# Fitting a minibinder to a helical surface of leucines and charges

A protein surface that mixes hydrocarbon with charge makes conflicting demands on a partner. Nonpolar side chains favor being shielded from water, while charged groups resist burial unless something compensates them. The target here, a large polyvalent protein-associated domain-containing protein from Lachnospiraceae (possibly a single domain of it), presents such a surface to an 88-residue minibinder.

Target sequence: METTVFLEALEKIMSERYSSRLYHIGGYQEAAVCIQSSSNGWIVYNGERGNRYNEVKCDTILKACLEFIRKMTHRVEDISAMEKELLLLVTKVA

Starting binder sequence: SEELDEKIDELIDKLREFAREKYGLDDEEVLFASLQQAVNAYIKVQREFGDDLEDAVFEVFKEILEEGPPKTAEELEERLKEKARKEQ

Predicted complex (target, then binder):
């Protein structure tokens, strides 16, 4: 699965639901949930005071996106909806 | 179409429930990959077979969970068509 497809899908999902101040794709943002590449794959974390908190290291972009979604909310309905939209976007539903 | 999207949403919910209840599947990455393959096959074949695919989709999804997916998406699509013909 192509990394660009996943990151574009994740951006669409997040922008539909959250202020851009709450998430960042591609690096550090203060007071946001962040996802970025690393030497061993991907990291997902909360950015605060220039530091990374609750960091999860993921060896695939799919796992990283799933972790990212779960950091944005604990509500089961929201997680389910976002995972379904991710699935649809990356399978290119006609 | 919104009707197809609604059917896909409902199908995903049913397949997730099936995987959890029958297999105790709690590996989210494996579940996502399995769903993606089944749903992709459904979408591509649905245009040919119309609305009578749900039982066939469950059968191919079950095979994916038990035996793993076939090597190609085209093989999975053909399995789905074959199962759909038996149901009609």
């Amino acid at each position: 699965m192509e990394t660009t497809v996943f990151l574009e899908a994740l951006e669409k999902i997040m922008s539909e639901r959250y202020s851009s101040r709450l998430y960042h794709i591609g690096g550090y943002q203060e007071a946001a949930v962040c996802i970025q590449s690393s030497s061993n794959g991907w990291i997902v974390y909360n950015g605060e005071r220039g530091n990374r908190y609750n960091e999860v290291k993921c060896d695939t972009i799919l796992k990283a996106c799933l972790e990212f979604i779960r950091k944005m909310t604990h509500r089961v309905e929201d997680i389910s909806a976002m995972e379904k939209e991710l699935l649809l976007l990356v399978t290119k539903v006609a | 179409s919104e009707e197809l999207d609604e059917k896909i949403d409902e199908l995903i919910d049913k397949l997730r429930e099936f995987a959890r209840e029958k297999y105790g599947l709690d590996d989210e990455e494996v579940l996502f990959a399995s769903l993606q393959q089944a749903v992709n096959a459904y979408i591509k074949v649905q245009r040919e077979f119309g609305d009578d695919l749900e039982d066939a989709v469950f059968e191919v999804f079950k095979e994916i969970l038990e035996e793993g997916p076939p090597k190609t998406a085209e093989e999975l699509e053909e399995r789905l068509k074959e199962k759909a013909r038996k149901e009609q």

The site is mostly helical, with the target's Leu62, Leu87, Leu88 and Val90 lying among Lys63, Arg70, Glu83 and Lys84. The binder meets it with its first two helices. All structures are models, and every verdict on whether binding improves, weakens or holds steady comes from computation rather than measurement. Each trial modifies the best design so far, called the template, and every replacement is in the binder.

## Leucine in place of Gln36 and of Val39

Both positions lie on the binder's second helix. Gln36 rests against the target's Leu87 and Thr91, while Val39 only grazes Leu87.

The pair is expected to help, and the variant becomes the template. Leu36 keeps the glutamine's partners and adds the target's Met1 and Val90, and Leu39 settles against Leu87. The binder shifts, losing its salt bridges from Arg16 and Glu28 to the target's Glu83 and Arg70, along with its Phe32 contact with Val90. Better nonpolar coverage probably outweighs these losses, though neither leucine can be credited alone.

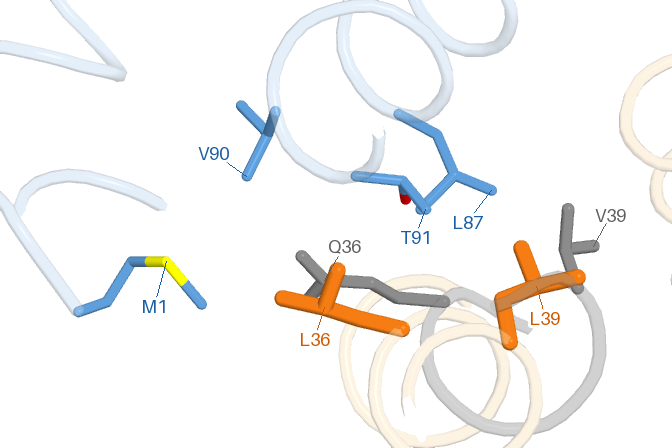
Leucines in place of Gln36 and Val39 near the target's Met1, Leu87, Val90 and Thr91, with old side chains gray, new ones orange and target residues blue. Dashes in these pictures mark polar contacts in a single prediction; the text counts only contacts that most of the models share.

## Histidine in place of Phe32

Phe32, on the second helix, lies against the target's Phe6, Leu62, Leu86 and Leu87.

Histidine is expected to hurt badly, and the model finds no reliable placement for the binder. Its smaller, more polar ring is presumably a poor match for these oily neighbors. Phe32 stays.

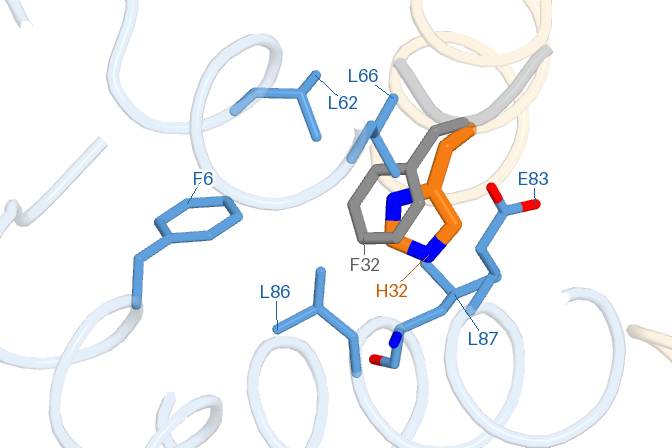
Histidine in place of Phe32, overlaid on the template's pose beside the target's Phe6, Leu62, Leu66, Glu83, Leu86 and Leu87.

## Methionine in place of Ile12

From the first helix, Ile12 touches the target's Lys84, Leu87 and Leu88.

This replacement is expected to hurt severely, leaving the binding arrangement uncertain, and it is dropped. Methionine is also nonpolar, so the fault may lie in its shape: a long, flexible chain replaces a compact, branched one.

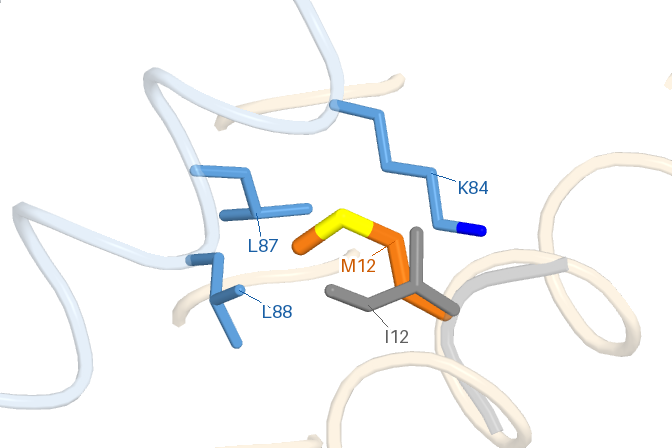
Methionine in place of Ile12, overlaid on the template's pose near the target's Lys84, Leu87 and Leu88.

## Tyrosine in place of Asp9

Asp9, also on the first helix, forms a salt bridge with the target's Lys84.

Tyrosine is expected to help and is carried forward. Its ring lies against Lys84 and the target's Leu88. As the binder shifts, its Asp5 also meets Leu88 and its Phe32 reaches the target's Leu66. Lysine has a hydrocarbon stem beneath its charge, and covering that stem and a nearby leucine may be worth more than an ion pair competing with water.

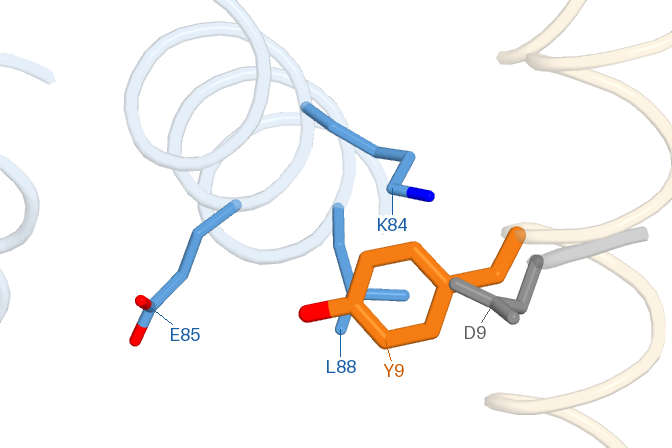
Tyrosine in place of Asp9, with the target's Lys84, Glu85 and Leu88.

## Isoleucine in place of Phe32

In the current template, Phe32 contacts the target's Leu62, Leu66, Leu86 and Leu87.

The change is expected to help, so Ile32 enters the template. It exchanges Leu86 for the target's Glu83 and keeps the other partners, while the binder's Glu29 gains contact with Leu66. Taken with the histidine result, this suggests that nonpolar bulk matters more here than aromaticity itself.

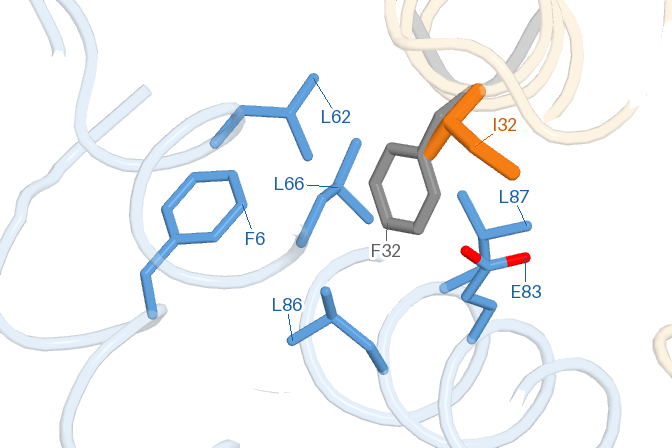
Isoleucine in place of Phe32, among the target's Phe6, Leu62, Leu66, Glu83, Leu86 and Leu87.

## Tyrosine in place of Asp5 and histidine in place of Asp27

Asp5, on the first helix, touches the target's Leu88 and forms a salt bridge with its Lys92. Asp27 sits in a loop and has no lasting target contact.

Together the replacements are expected to hurt greatly, and both are discarded. No dependable model of the complex emerges. Losing the Lys92 salt bridge could be responsible, but so could a disturbance of the loop.

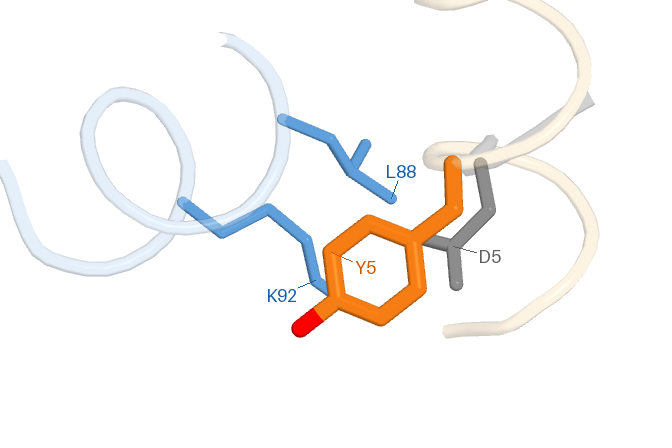
Tyrosine in place of Asp5, overlaid on the template's pose near the target's Leu88 and Lys92.

## Serine in place of Glu28

Glu28, on the second helix, makes no persistent contact with the target in this template.

Predicted binding is essentially unchanged, and the template keeps glutamate. Serine also stays clear of the target, which probably explains the indifference.

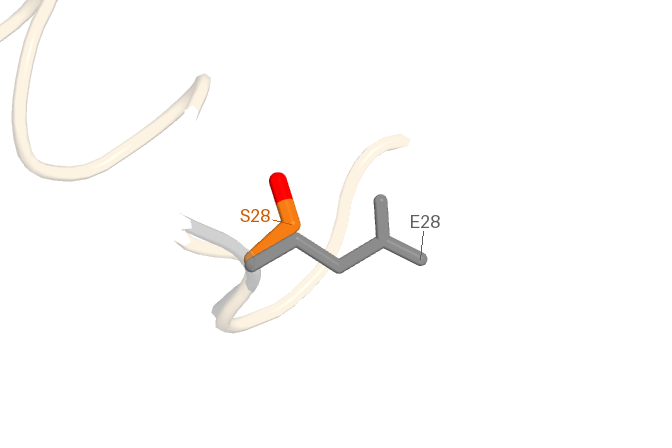
Serine in place of Glu28, with no target residue near enough to draw.

## Alanine in place of Lys7

Lys7 belongs to the first helix but does not steadily engage the target.

Alanine is expected neither to help nor to hurt, and it is not adopted. It makes no contact either, so the position seems to lie outside the interface.

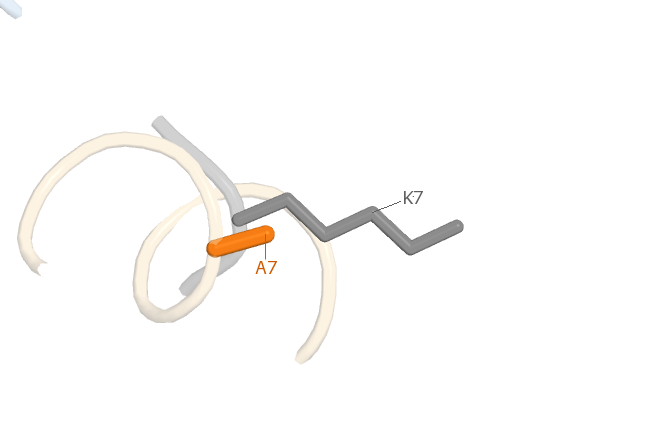
Alanine in place of Lys7, with no target residue in drawing range.

## Asparagine in place of Ile12 and isoleucine in place of Leu36

Ile12 now rests on the target's Lys84 and Leu87, and Leu36 approaches Leu87 from the second helix.

The combination is expected to hurt substantially and is set aside. Asn12 hardly reaches Leu87, although Ile36 touches the target's Phe6, Leu87, Val90 and Thr91. The binder's Asn40 and Ile43 gain contacts, but its Arg16 loses a hydrogen bond to the target's Ser80 and its Leu39 leaves Leu87. Polar asparagine in a nonpolar position is the likelier culprit, though the trial does not isolate it.

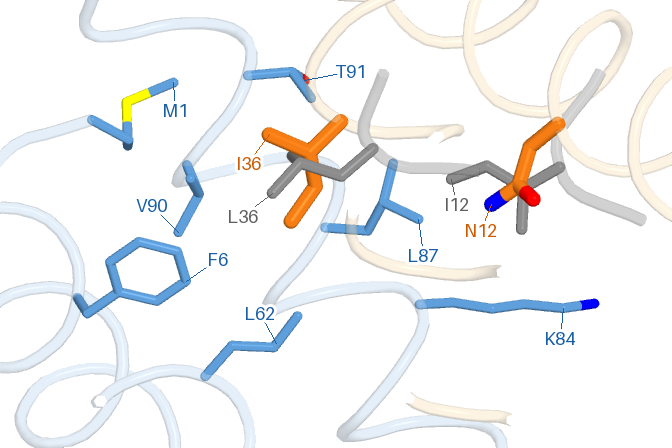
Asparagine in place of Ile12 and isoleucine in place of Leu36, with the target's Met1, Phe6, Leu62, Lys84, Leu87, Val90 and Thr91.

## Leucine in place of Ile12 and tyrosine in place of Glu29

Ile12 contacts the target's Lys84 and Leu87. Glu29, on the second helix, lies against the target's Lys63 and Leu66, close to the like charge of Asp59.

The expected effect is neutral, so the template stands. Leu12 keeps isoleucine's partners, consistent with a preference for branched hydrocarbon. Tyr29 hydrogen-bonds to the target's Thr60 and touches Leu62 and Lys63. Removing the like charge brings no evident gain, although the two replacements could offset each other.

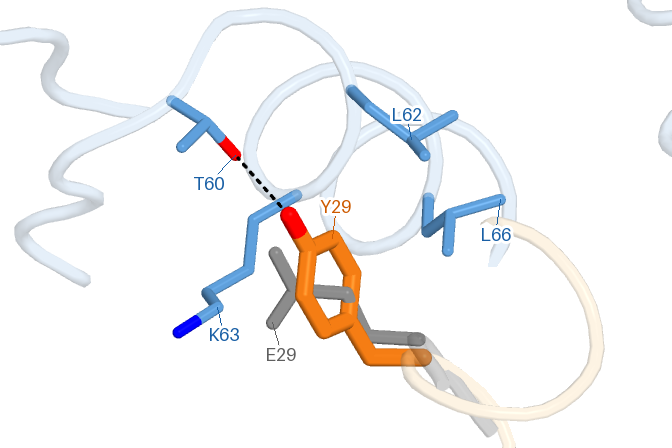
Tyrosine in place of Glu29, beside the target's Thr60, Leu62, Lys63 and Leu66.

## Tyrosine in place of Ile32

Ile32 sits against the target's Leu62, Leu66, Glu83 and Leu87.

Tyrosine is expected to help, giving a new template. It retains all those contacts and adds a hydrogen bond to Glu83. Elsewhere, the binder's Glu29 leaves Leu66 and its Arg16 approaches the like charge of the target's Lys84. Unlike histidine, tyrosine offers a broad nonpolar ring with polarity confined to the tip, which plausibly suits leucines bordered by a carboxylate.

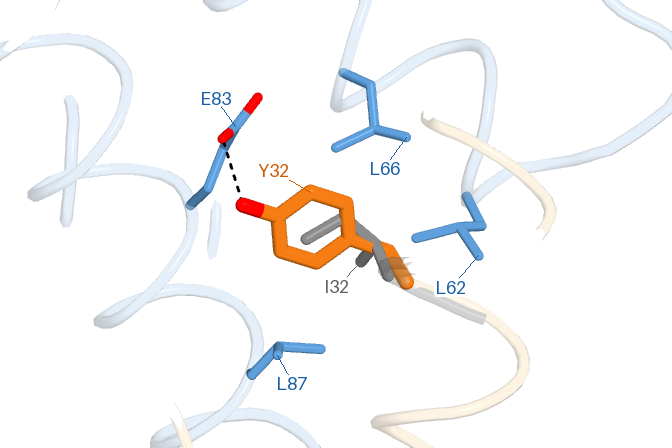
Tyrosine in place of Ile32, with the target's Leu62, Leu66, Glu83 and Leu87.

## Lysine in place of Leu39

Leu39 covers the target's Leu87 and Thr91.

Lysine is expected to hurt markedly and is not kept. The model cannot position the binder with confidence, probably because a charge now faces a largely nonpolar surface with nothing to neutralize it.

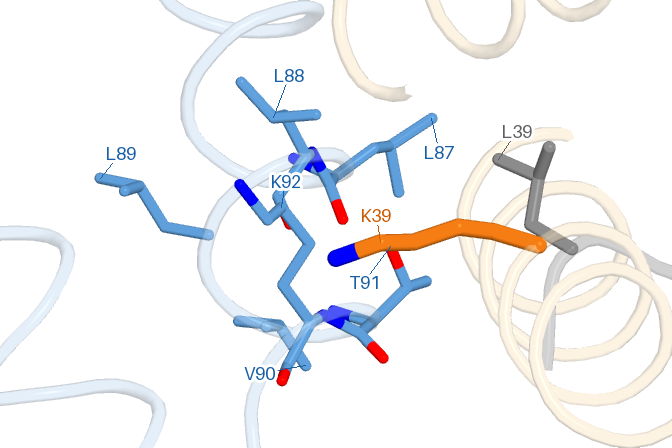
Lysine in place of Leu39, overlaid on the template's pose beside target residues Leu87 through Lys92.

## Glutamine in place of Asn40

Asn40, on the second helix, just brushes the target's Thr91.

Binding is predicted to stay about the same, and asparagine remains. The longer amide skims the target's Thr91 and Ala94, while the binder's Leu36 loses touch with Val90. Such glancing contacts seem to count for little.

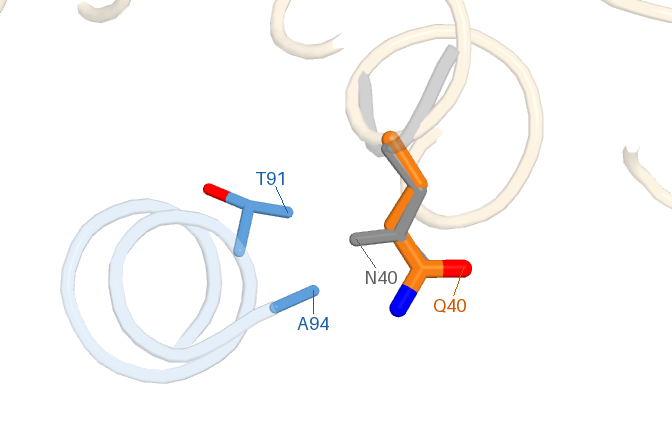
Glutamine in place of Asn40, near the target's Thr91 and Ala94.

## Glycine in place of Glu29

Glu29 now hydrogen-bonds to the target's Thr60 and rests against Lys63, still near Asp59.

Glycine is expected to hurt a great deal, so glutamate stays. The binder adopts a different pose, in which the Gly29 backbone hydrogen-bonds to the target's His74. Glutamate and tyrosine can both reach Thr60 and Lys63, whereas glycine has no side chain and may also loosen the helix.

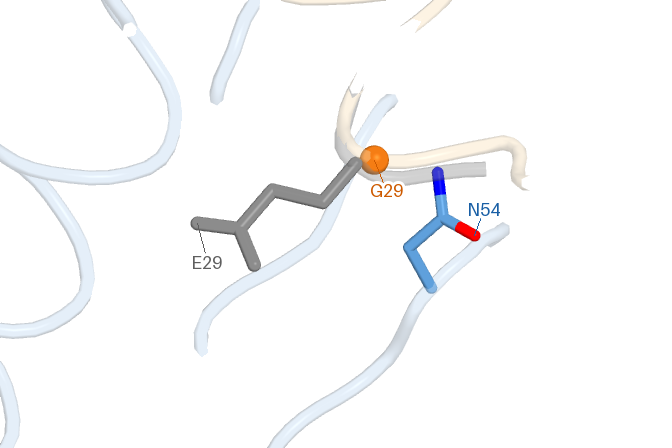
Glycine in place of Glu29, with the earlier binder overlaid on the variant's pose and the target's Asn54 drawn.

## Phenylalanine in place of Leu35

Leu35, on the second helix, leans on the target's Leu87.

This change is expected to hurt heavily and goes no further. Phe35 still touches Leu87, but the binder's Leu39 no longer does. The larger ring may crowd the junction, though the contacts hardly explain so large an effect.

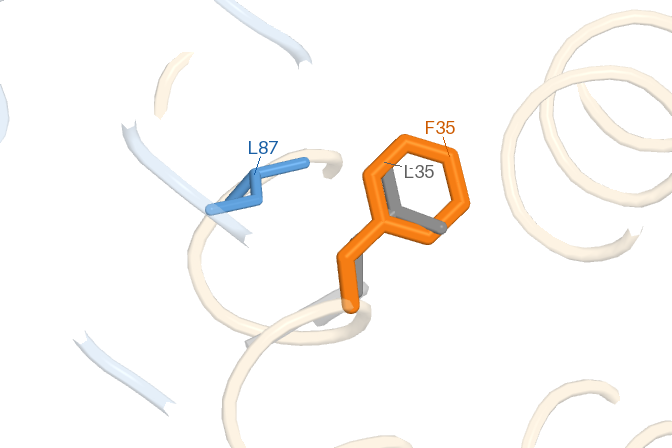
Phenylalanine in place of Leu35, beside the target's Leu87.

## Phenylalanine in place of Tyr32 and proline in place of Ser34

Tyr32 contacts the target's Leu62, Leu66 and Leu87 and hydrogen-bonds to Glu83. Ser34, on the same helix, has no steady target partner.

The pair is expected to hurt, and the template is retained. Phe32 lies against the target's Phe6, Leu62, Leu86, Leu87 and Val90, without the hydrogen bond. The binder's Glu28 and Leu36 gain packing, but Glu28 loses its salt bridge to the target's Arg70, and Glu29 its hydrogen bond to Thr60. Either the missing hydroxyl or proline's tendency to distort a helix could be to blame.

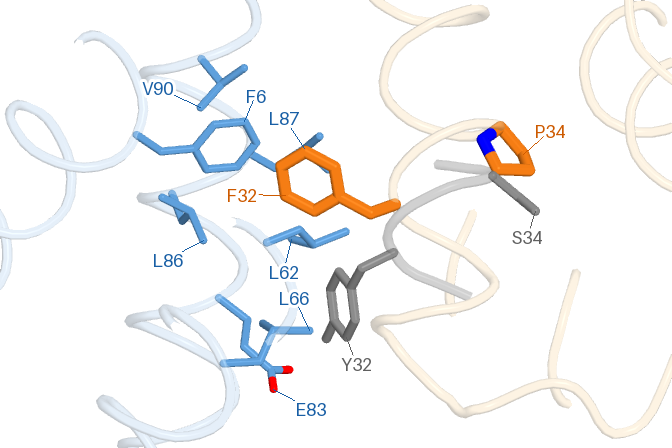
Phenylalanine in place of Tyr32 and proline in place of Ser34, with the target's Phe6, Leu62, Leu66, Glu83, Leu86, Leu87 and Val90.

## The resulting design

The best design carries Tyr9, Tyr32, Leu36 and Leu39. Its interface is modelled with confidence, and it is predicted to bind far better than the starting binder.

Final binder sequence: SEELDEKIYELIDKLREFAREKYGLDDEEVLYASLLQALNAYIKVQREFGDDLEDAVFEVFKEILEEGPPKTAEELEERLKEKARKEQ

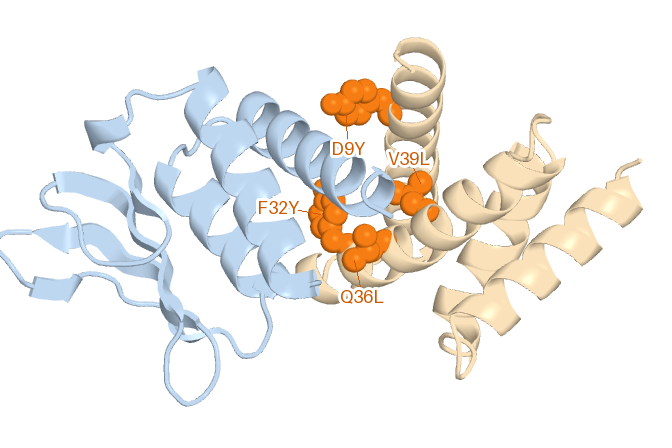
The final complex, with the target pale blue, the binder pale orange and side chains that differ from the start shown as orange spheres.

## What the target asks of a binder

The predictions favor a close nonpolar fit around the target's Leu87, supplied by branched side chains: isoleucine or leucine at binder position 12, and leucines at 35, 36 and 39. They favor tyrosine where hydrocarbon meets charge, at position 9 over the target's Lys84 and Leu88, and at position 32 between its leucines and Glu83. Position 29 appears to need a side chain that reaches the target's Thr60 and Lys63.

Around this core, the binder's Ile8 covers the target's Leu88, Arg16 hydrogen-bonds to Ser80, and Asp5, Asp13 and Glu28 pair with the target's Lys92, Lys84 and Arg70. The individual worth of these contacts is not established. Binder positions 7 and 40 tolerate the replacements tried, as does 28 in an earlier template.

The predictions disfavor lysine at 39, histidine at 32 and glycine at 29, while methionine at 12 and phenylalanine at 35 suggest that hydrophobicity is not enough without the appropriate shape. Asparagine at 12, proline at 34, and changes to Asp5 or Asp27 also deserve caution, although each was tried only alongside another replacement.